Scientist: The target is NusA, a probable transcription termination protein from Methanomicrobiales, possibly just one domain of it. The binder is a nanobody, numbered sequentially along its chain.

Target sequence: MERTIGFKERRYIEELRILTRATALDCIIDERFERVVYVIRQGDMGLAIGKKGENIRRLQNVLGKKVEMVEYADDIRQFISNMFKPAEVTGIEDAEKAGTVNIVVRQKGDLGVAIGKGGATIEKARLLLRRYHGLEIVDVRQEEKPVGQQ

Starting nanobody: QVQLQESGGGLVQAGGSLRVSCAASGRTISNYVVAWFRQAPGKEREFLAAMTPEGLKLYGDSVRGRFTISRDYAKNSVDLQLDGLRPEDTAVYYCAAKRPGGGNVLNLNYDYWGQGTQVTVSS

Modelled complex:
């Protein structure tokens, strides 16, 4: 699978580099949620966000759009976990159709966080997982406790 | 660089079982995304199952519930248990591996391939 980065997205990546000194590997303009989603090189999240969020706020002002940042990881499980922070992802399961997965979170409270307002968080994760691995997220569910341990 | 060798193929009657194994040399296979594919004469190579280093297992539609992918750390292998075999499962079974990080898990864009092992299912 090849990922392409358009001219406008490349300009946004350069703007992030200039403002923060962090490196973004990718940039997606998500018109549905009126945001720009950056995929940040592993280790650069602190630079990208800045002390007390100063860099990300400045970047949002310059771009005139909401900015979200997800740290890249080669490890698919870690990358998915980064997409859903602060929800605690404990597992990824093969769903019933080829190329589909379910996301498992630890606590009931994590379900709402993983979905996000208006589905913003789960749709961000769907966009990234589809783009990076060709996988589709079907559902998010809470980790089940083994029967007989109550 | 990893080198892959499939084994465990053979002739089996319908309804039977086989276990095919993908052994790696040169590197620890547990650090790779490993997939099994098959190809019957005159057909395209078909995705069967994959396993990521973290233990995520993915299955193709035609084999879900019948085939099981697993890892054997002692043998440095990723195995595919083939249960409920049917004549249409007759094919050459291929193991493939790639480094984690990007790329569609289900397509044929893998970096390393074994030579294949023949599975033949008689009626």
């Amino acid at each position: 699978m090849e990922r392409t980065i358009g001219f406008k997205e490349r300009r946004y990546i350069e703007e992030l580099r200039i403002l923060t000194r962090a490196t973004a590997l990718d940039c997606i303009i998500d018109e549905r949620f009126e945001r720009v989603v950056y995929v940040i090189r592993q280790g650069d999240m602190g630079l990208a966000i800045g002390k007390k969020g100063e860099n990300i706020r400045r970047l949002q002002n310059v771009l005139g759009k909401k900015v979200e940042m997800v740290e890249y990881a080669d490890d698919i499980r870690q990358f998915i976990s980064n997409m859903f922070k602060p929800a605690e992802v404990t597992g990824i399961e093969d769903a019933e159709k080829a190329g589909t997965v379910n996301i498992v979170v630890r606590q009931k409270g994590d379900l709402g966080v993983a979905i996000g307002k208006g589905g913003a968080t789960i749709e961000k994760a769907r966009l990234l997982l589809r783009r990076y691995h060709g996988l589709e997220i079907v559902d998010v569910r809470q980790e089940e406790k083994p029967v007989g341990q109550q | 660089q990893v080198q892959l060798q499939e084994s465990g193929g053979g002739l089996v009657q319908a309804g039977g079982s086989l276990r095919v194994s993908c052994a790696a040399s040169g590197r620890t296979i547990s650090n790779y995304v490993v997939a099994w594919f098959r190809q019957a004469p005159g057909k395209e190579r078909e995705f069967l199952a994959a396993m990521t280093p973290e233990g995520l297992k993915l299955y193709g539609d035609s084999v879900r519930g019948r085939f099981t992918i697993s890892r054997d750390y002692a043998k440095n292998s990723v195995d595919l248990q083939l249960d409920g075999l049917r004549p249409e499962d007759t094919a050459v079974y291929y193991c493939a591996a790639k480094r984690p990080g990007g790329g569609n898990v289900l397509n044929l864009n893998y970096d390393y391939w074994g030579q294949g092992t023949q599975v033949t299912v008689s009626s």

Where does it sit?

Colleague: On a patch of helix, strand and loop. Its CDR2 lies against the target's Ile76, Ile92 and Leu135, while CDR3 makes backbone hydrogen bonds with target Asp74, Tyr132 and His133. From the framework, Arg64 forms a salt bridge with target Asp94, and Asp61 hydrogen bonds to the backbone of target Ala98. All structures and outcomes here are computer predictions, with nothing measured at the bench.

Scientist: With that as the working design, what does V105Y+L106T do?

Colleague: Predicted binding is much weaker. In CDR3, Val105 shares a backbone hydrogen bond with target His133, and Leu106 rests against target Ala98 and Gly99. The mutant cannot be placed reliably. Tyrosine may be too bulky, or threonine too short and polar.

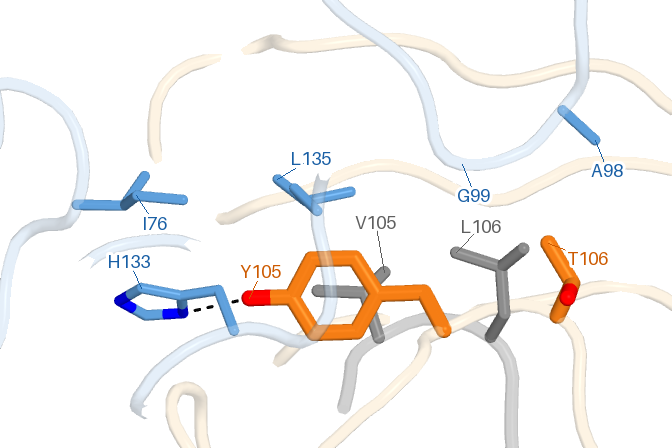
V105Y+L106T near target Ala98, Gly99 and His133, with old side chains gray, new ones orange and target residues blue. Each close-up shows one of several predicted models, with close polar atoms joined by dashes; the discussion ignores those that don't recur across predictions.

Scientist: And Y59K+G101K?

Colleague: The modelled interaction gets far weaker, with no dependable pose. CDR2's Tyr59 only grazes target Asp94 and Ala98, while CDR3's Gly101 bonds backbone to backbone with target Asp74. Lysines might seem suited to those aspartates, but replacing glycine could restrict the loop's shape.

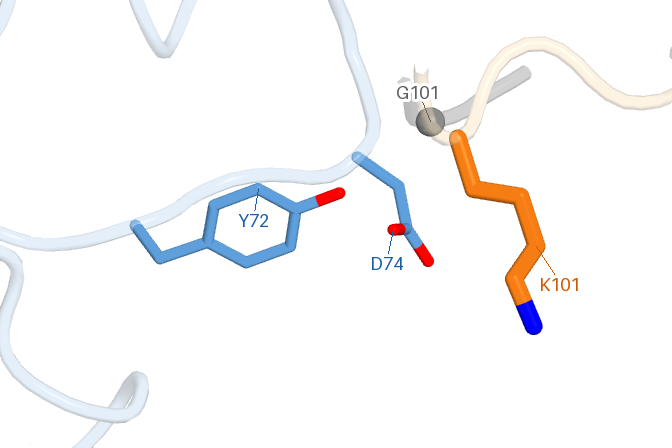
G101K beside target Tyr72 and Asp74.

Scientist: What about N31D+E54Q+L108G?

Colleague: Predicted binding is much stronger, and this becomes the working design. CDR2's Glu54 sits close to target Asp75, negative against negative. Gln54 is similar in size but neutral, and lies against Asp75 and Arg77. Relieving that repulsion is a plausible explanation, though the mutations aren't tested separately. Positions 31 in CDR1 and 108 in CDR3 make no lasting contact before or after.

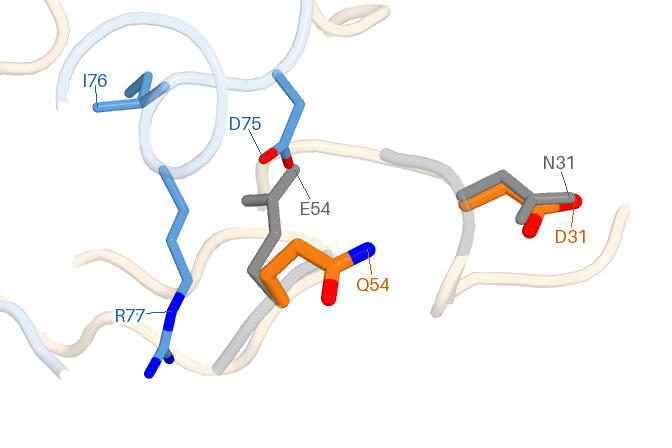
E54Q and N31D, shown with target Asp75, Ile76 and Arg77.

Scientist: How does L58I+Y59D+V105T compare with that?

Colleague: Its predicted binding is far weaker, and its position is uncertain. CDR2's Leu58 normally nestles against target Asp94 and Leu135. Isoleucine branches closer to the backbone, Asp59 could put a negative charge near Asp94, and Thr105 makes a nonpolar position polar. Any of these could matter.

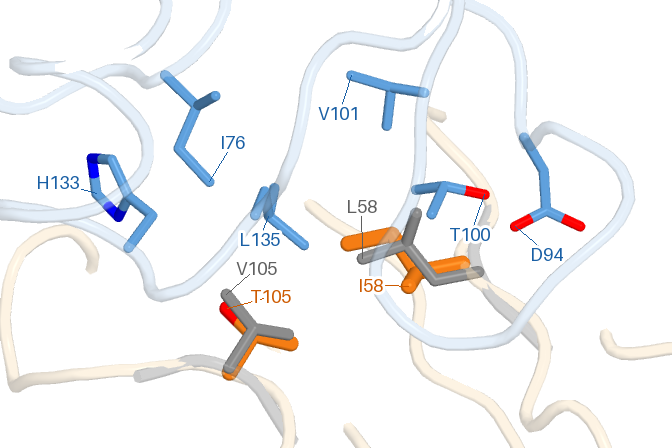
L58I and V105T overlaid on the earlier design's pose, near target Asp94, His133 and Leu135.

Scientist: Then Y59R+V105A?

Colleague: The modelled interaction becomes much weaker. Arginine could in principle pair with target Asp94, which Tyr59 brushes, but no trustworthy pose emerges. Alanine also trims the side chain at the position bonded to target His133, so the cause stays open.

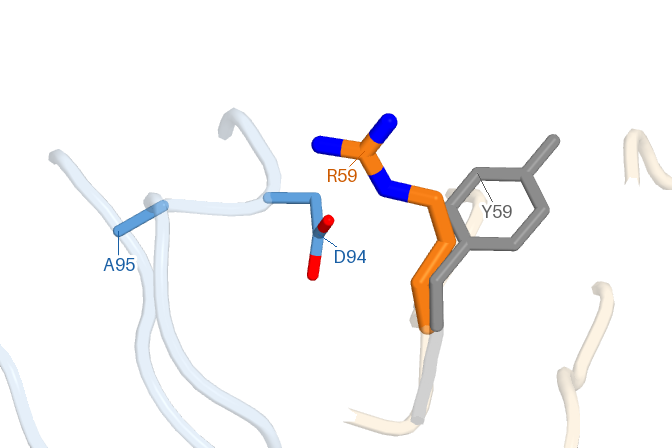
Y59R overlaid on the earlier design's pose, beside target Asp94 and Ala95.

Scientist: What happens with L106K alone?

Colleague: Predicted binding is much weaker, and the nanobody has no settled placement. Leucine covers target Ala98 and Gly99, which offer no charged partner for lysine. That suggests this spot prefers a nonpolar side chain.

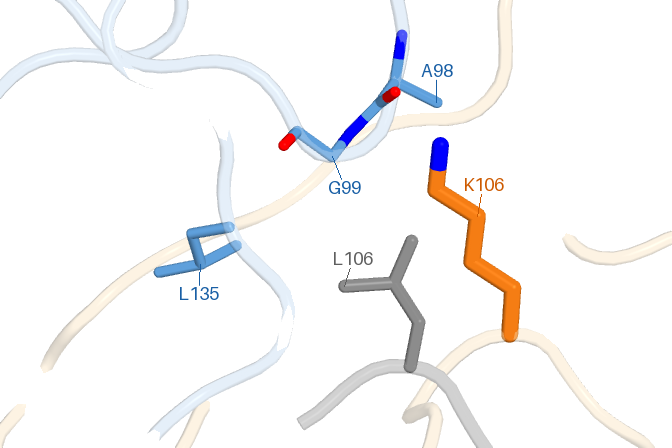
L106K near target Ala98, Gly99 and Leu135.

Scientist: And I29L+V33L+L56F?

Colleague: That gives a far weaker modelled interaction, without a credible pose. CDR2's Leu56 touches target Ile92, where a rigid ring may fit poorly. Ile29 and Val33 in CDR1 have no regular contact with the target, but changing them could disturb the nanobody's own packing.

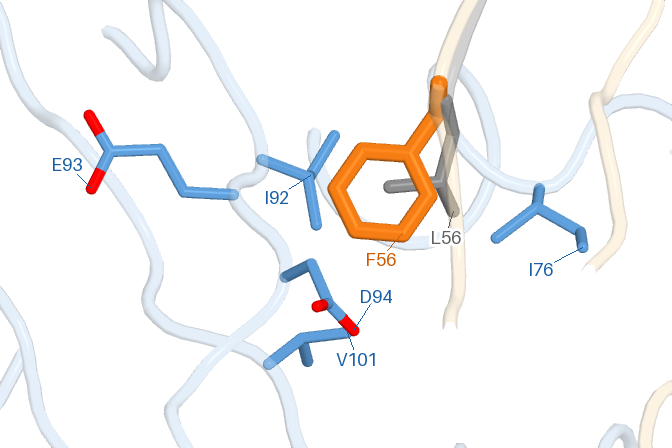
L56F overlaid on the earlier design's pose, near target Ile76 and Ile92.

Scientist: What does Q54E+L56F+N107S give?

Colleague: Much weaker predicted binding, with the pose unresolved. Glutamate restores the negative charge beside target Asp75, and phenylalanine again replaces the leucine against Ile92. CDR3's Asn107 has no consistent contact to lose. Both mutants carrying Phe56 fare poorly, though neither isolates it.

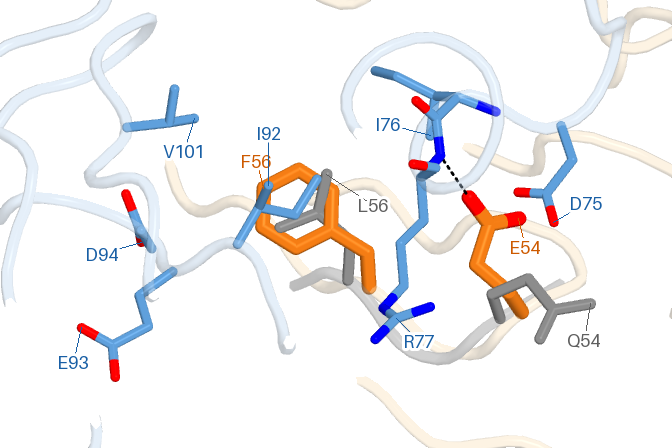
L56F and Q54E with target Asp75, Arg77 and Ile92.

Scientist: How about N104Y?

Colleague: The modelled interaction gets much weaker. CDR3's Asn104 only skims target Tyr132, His133 and Gly134, yet with tyrosine the model finds no convincing arrangement. Such light contacts don't explain it. Perhaps the ring disrupts the loop between the backbone bonds on either side.

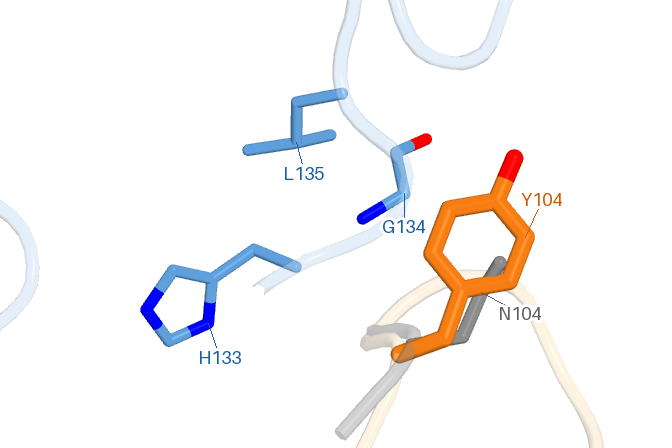
N104Y overlaid on the earlier design's pose, beside target His133, Gly134 and Leu135.

Scientist: And L58V?

Colleague: Predicted binding turns far weaker, and the placement becomes unreliable. Valine is still nonpolar but is a carbon shorter and branches earlier, so it may not reach target Asp94 and Leu135 as leucine does.

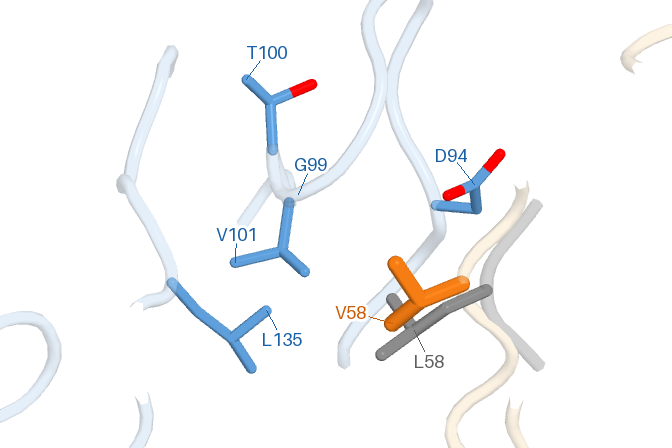
L58V near target Asp94, Val101 and Leu135.

Scientist: What about P100K+G102R?

Colleague: The modelled interaction is much weaker, with no clear pose. In CDR3, Pro100 leans on target Asp74, and Gly102 lightly meets Tyr72, Tyr132 and His133. Exchanging rigid proline and flexible glycine for long, positive residues may reshape the loop.

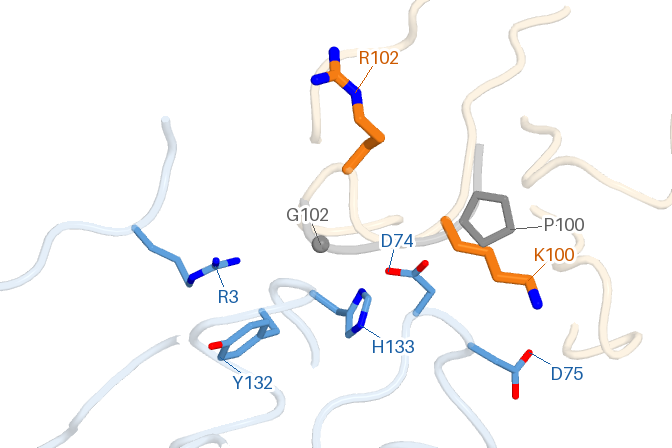
P100K and G102R overlaid on the earlier design's pose, near target Arg3, Asp74 and Tyr132.

Scientist: And Y59L+G103S?

Colleague: Predicted binding is far weaker here too, and the pose is in doubt. CDR3's Gly103 bonds to the backbone of target Tyr132, possibly in a conformation that serine adopts less easily. Losing the Tyr59 ring near target Asp94 could also be responsible.

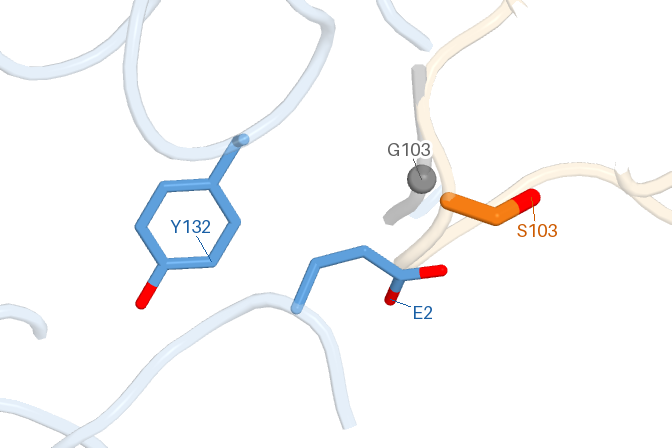
G103S overlaid on the earlier design's pose, beside target Glu2 and Tyr132.

Scientist: How does G102N+V105I fare?

Colleague: The modelled interaction gets stronger, so both mutations join the working design. Where Gly102 made only glancing contact, Asn102 lies against target Tyr132 and hydrogen bonds to Tyr72 through backbone. Ile105 keeps the backbone bond with target His133 while adding nonpolar bulk, and the binder's Gly103 gains a backbone bond to His133. Either mutation, or both, could account for the gain.

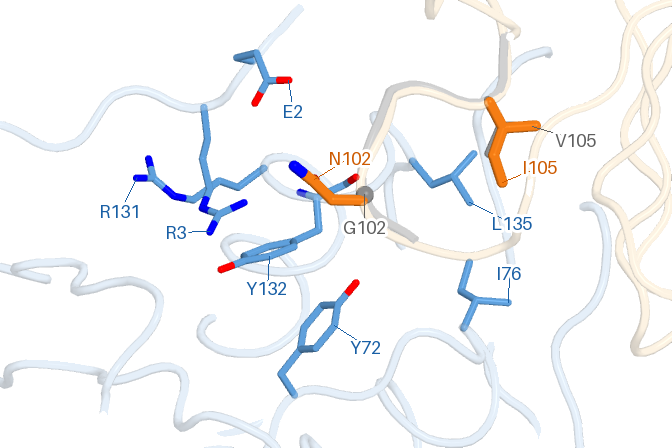
G102N and V105I with target Tyr72, Tyr132 and Leu135.

Scientist: Then D31S+N102G+G108E?

Colleague: Predicted binding is weaker. Back as glycine, position 102 gives up its bond to target Tyr72 and its snug contact with Tyr132. Gly103 loses its bond to His133, although Gly101 picks one up to Tyr72. Positions 31 and 108 still make no stable contact. This hints that Asn102 helps, without isolating it.

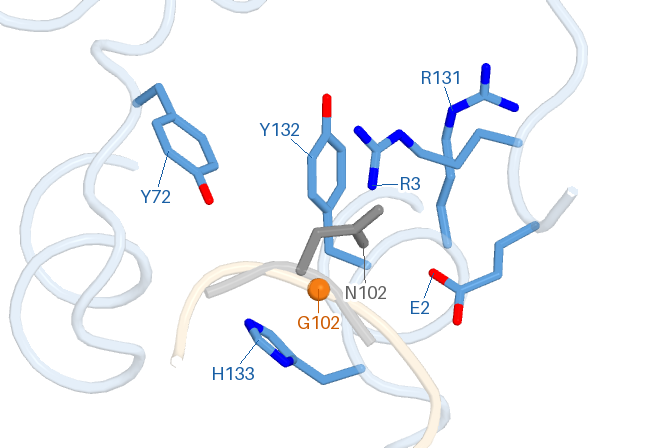
N102G near target Arg3, Tyr72, Tyr132 and His133.

Scientist: What does P100Y do?

Colleague: It makes the modelled interaction much weaker. Tyrosine keeps proline's contact with target Asp74 and adds packing and a hydrogen bond with Asp75. Further along CDR3, however, the bonds from Asn102 to target Tyr72 and from Gly103 to His133 disappear. Proline may hold the loop in a shape worth more than the local gain.

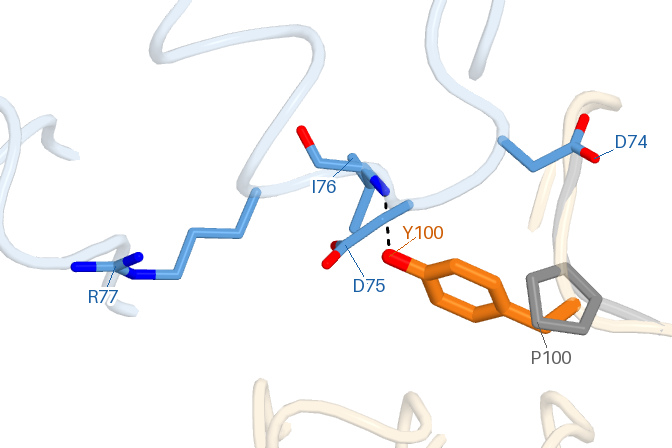
P100Y beside target Asp74 and Asp75.

Scientist: And L58R?

Colleague: Predicted binding is far weaker, and the model cannot settle on a pose. Arginine might complement target Asp94, but leucine also touches the nonpolar Leu135. Taken with L58V, this suggests that both shape and nonpolar character count here.

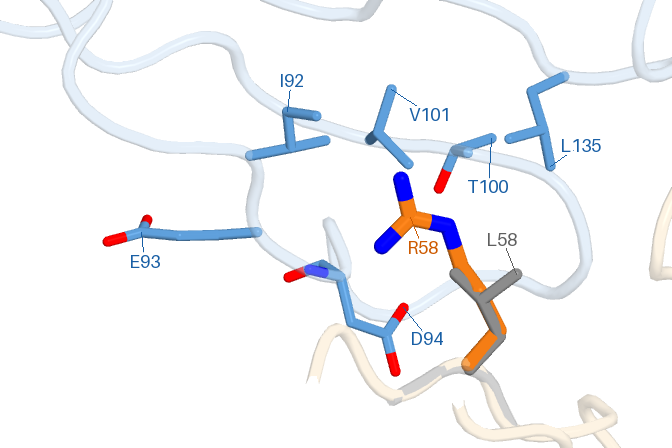
L58R overlaid on the earlier design's pose, near target Asp94, Val101 and Leu135.

Scientist: What about L106F?

Colleague: A much weaker modelled interaction, again without a reliable pose. Phenylalanine is nonpolar, so polarity alone cannot explain this position. The surface at target Ala98 and Gly99 seems to suit leucine's size and shape better than either a ring or lysine.

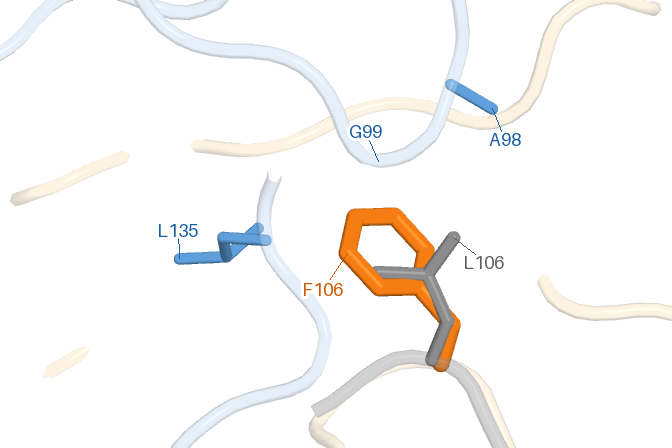
L106F near target Ala98, Gly99 and Leu135.

Scientist: And T52Y?

Colleague: Predicted binding is stronger, and the mutation is kept. CDR2's Thr52, which touches target Ile76 in the starting design, has no persistent contact in the working design. Tyrosine reaches Ile76 and His133 and hydrogen bonds to His133, apparently filling unused space. CDR3 adjusts as well: Gly101 trades its bond with target Asp74 for one with Arg3, Asn104 settles against Gly134, and Asn102 loses its hold on Tyr72 and Tyr132.

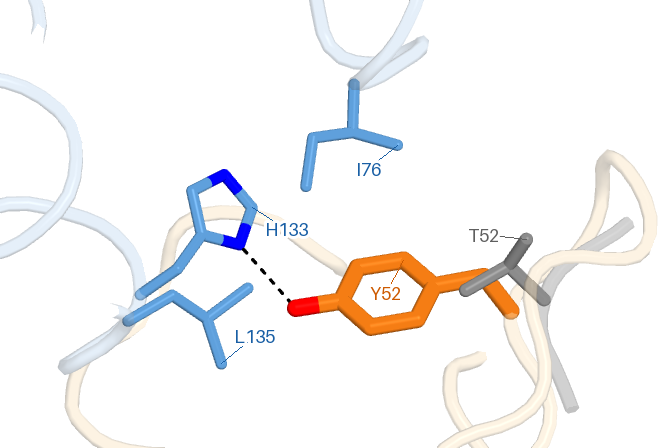
T52Y with target Ile76, His133 and Leu135.

Scientist: Which design comes out best overall?

Colleague: That last mutant, which carries N31D+T52Y+E54Q+G102N+V105I+L108G. Its predicted binding is much stronger than the starting design's, and its interface is modelled with confidence.

Final sequence: QVQLQESGGGLVQAGGSLRVSCAASGRTISDYVVAWFRQAPGKEREFLAAMYPQGLKLYGDSVRGRFTISRDYAKNSVDLQLDGLRPEDTAVYYCAAKRPGNGNILNGNYDYWGQGTQVTVSS

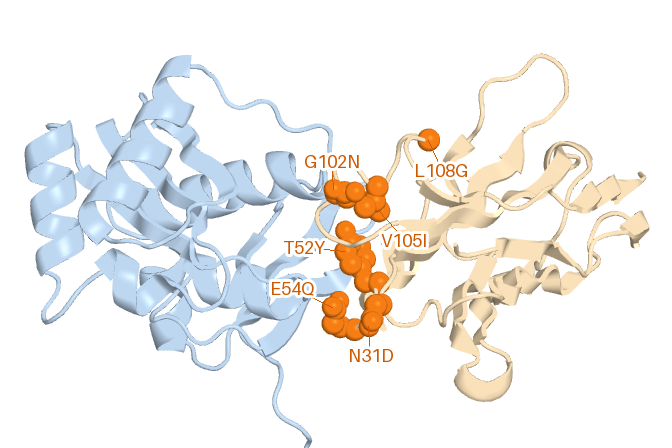
The whole final complex, with the target pale blue, the binder pale orange and side chains that differ from the start as orange spheres.

Scientist: So what does this target want from a binder?

Colleague: The predictions favor closely fitted nonpolar side chains: Leu56 against target Ile76 and Ile92, Leu58 and Ile105 against Leu135, and Leu106 over Ala98 and Gly99. They also favor tyrosine at 52, reaching Ile76 and His133, and neutral glutamine at 54, hydrogen bonding to Asp75.

In CDR3, they favor keeping Pro100 and Asn104, along with the backbone bonds from Gly101, Gly103 and Ile105 to target Arg3, Tyr132 and His133. On the other side, Tyr59 bonds through its backbone to target Asp94, Arg64 forms a salt bridge with that same aspartate, and Asp61 bonds to Ala98, though those framework residues are never varied.

The clearest things to avoid are valine or arginine at 58, lysine or phenylalanine at 106, and tyrosine at 100 or 104. Evidence from combined mutations, which is less certain, also argues against a negative charge at 54, phenylalanine at 56, and replacing Tyr59, Gly101 or Gly103.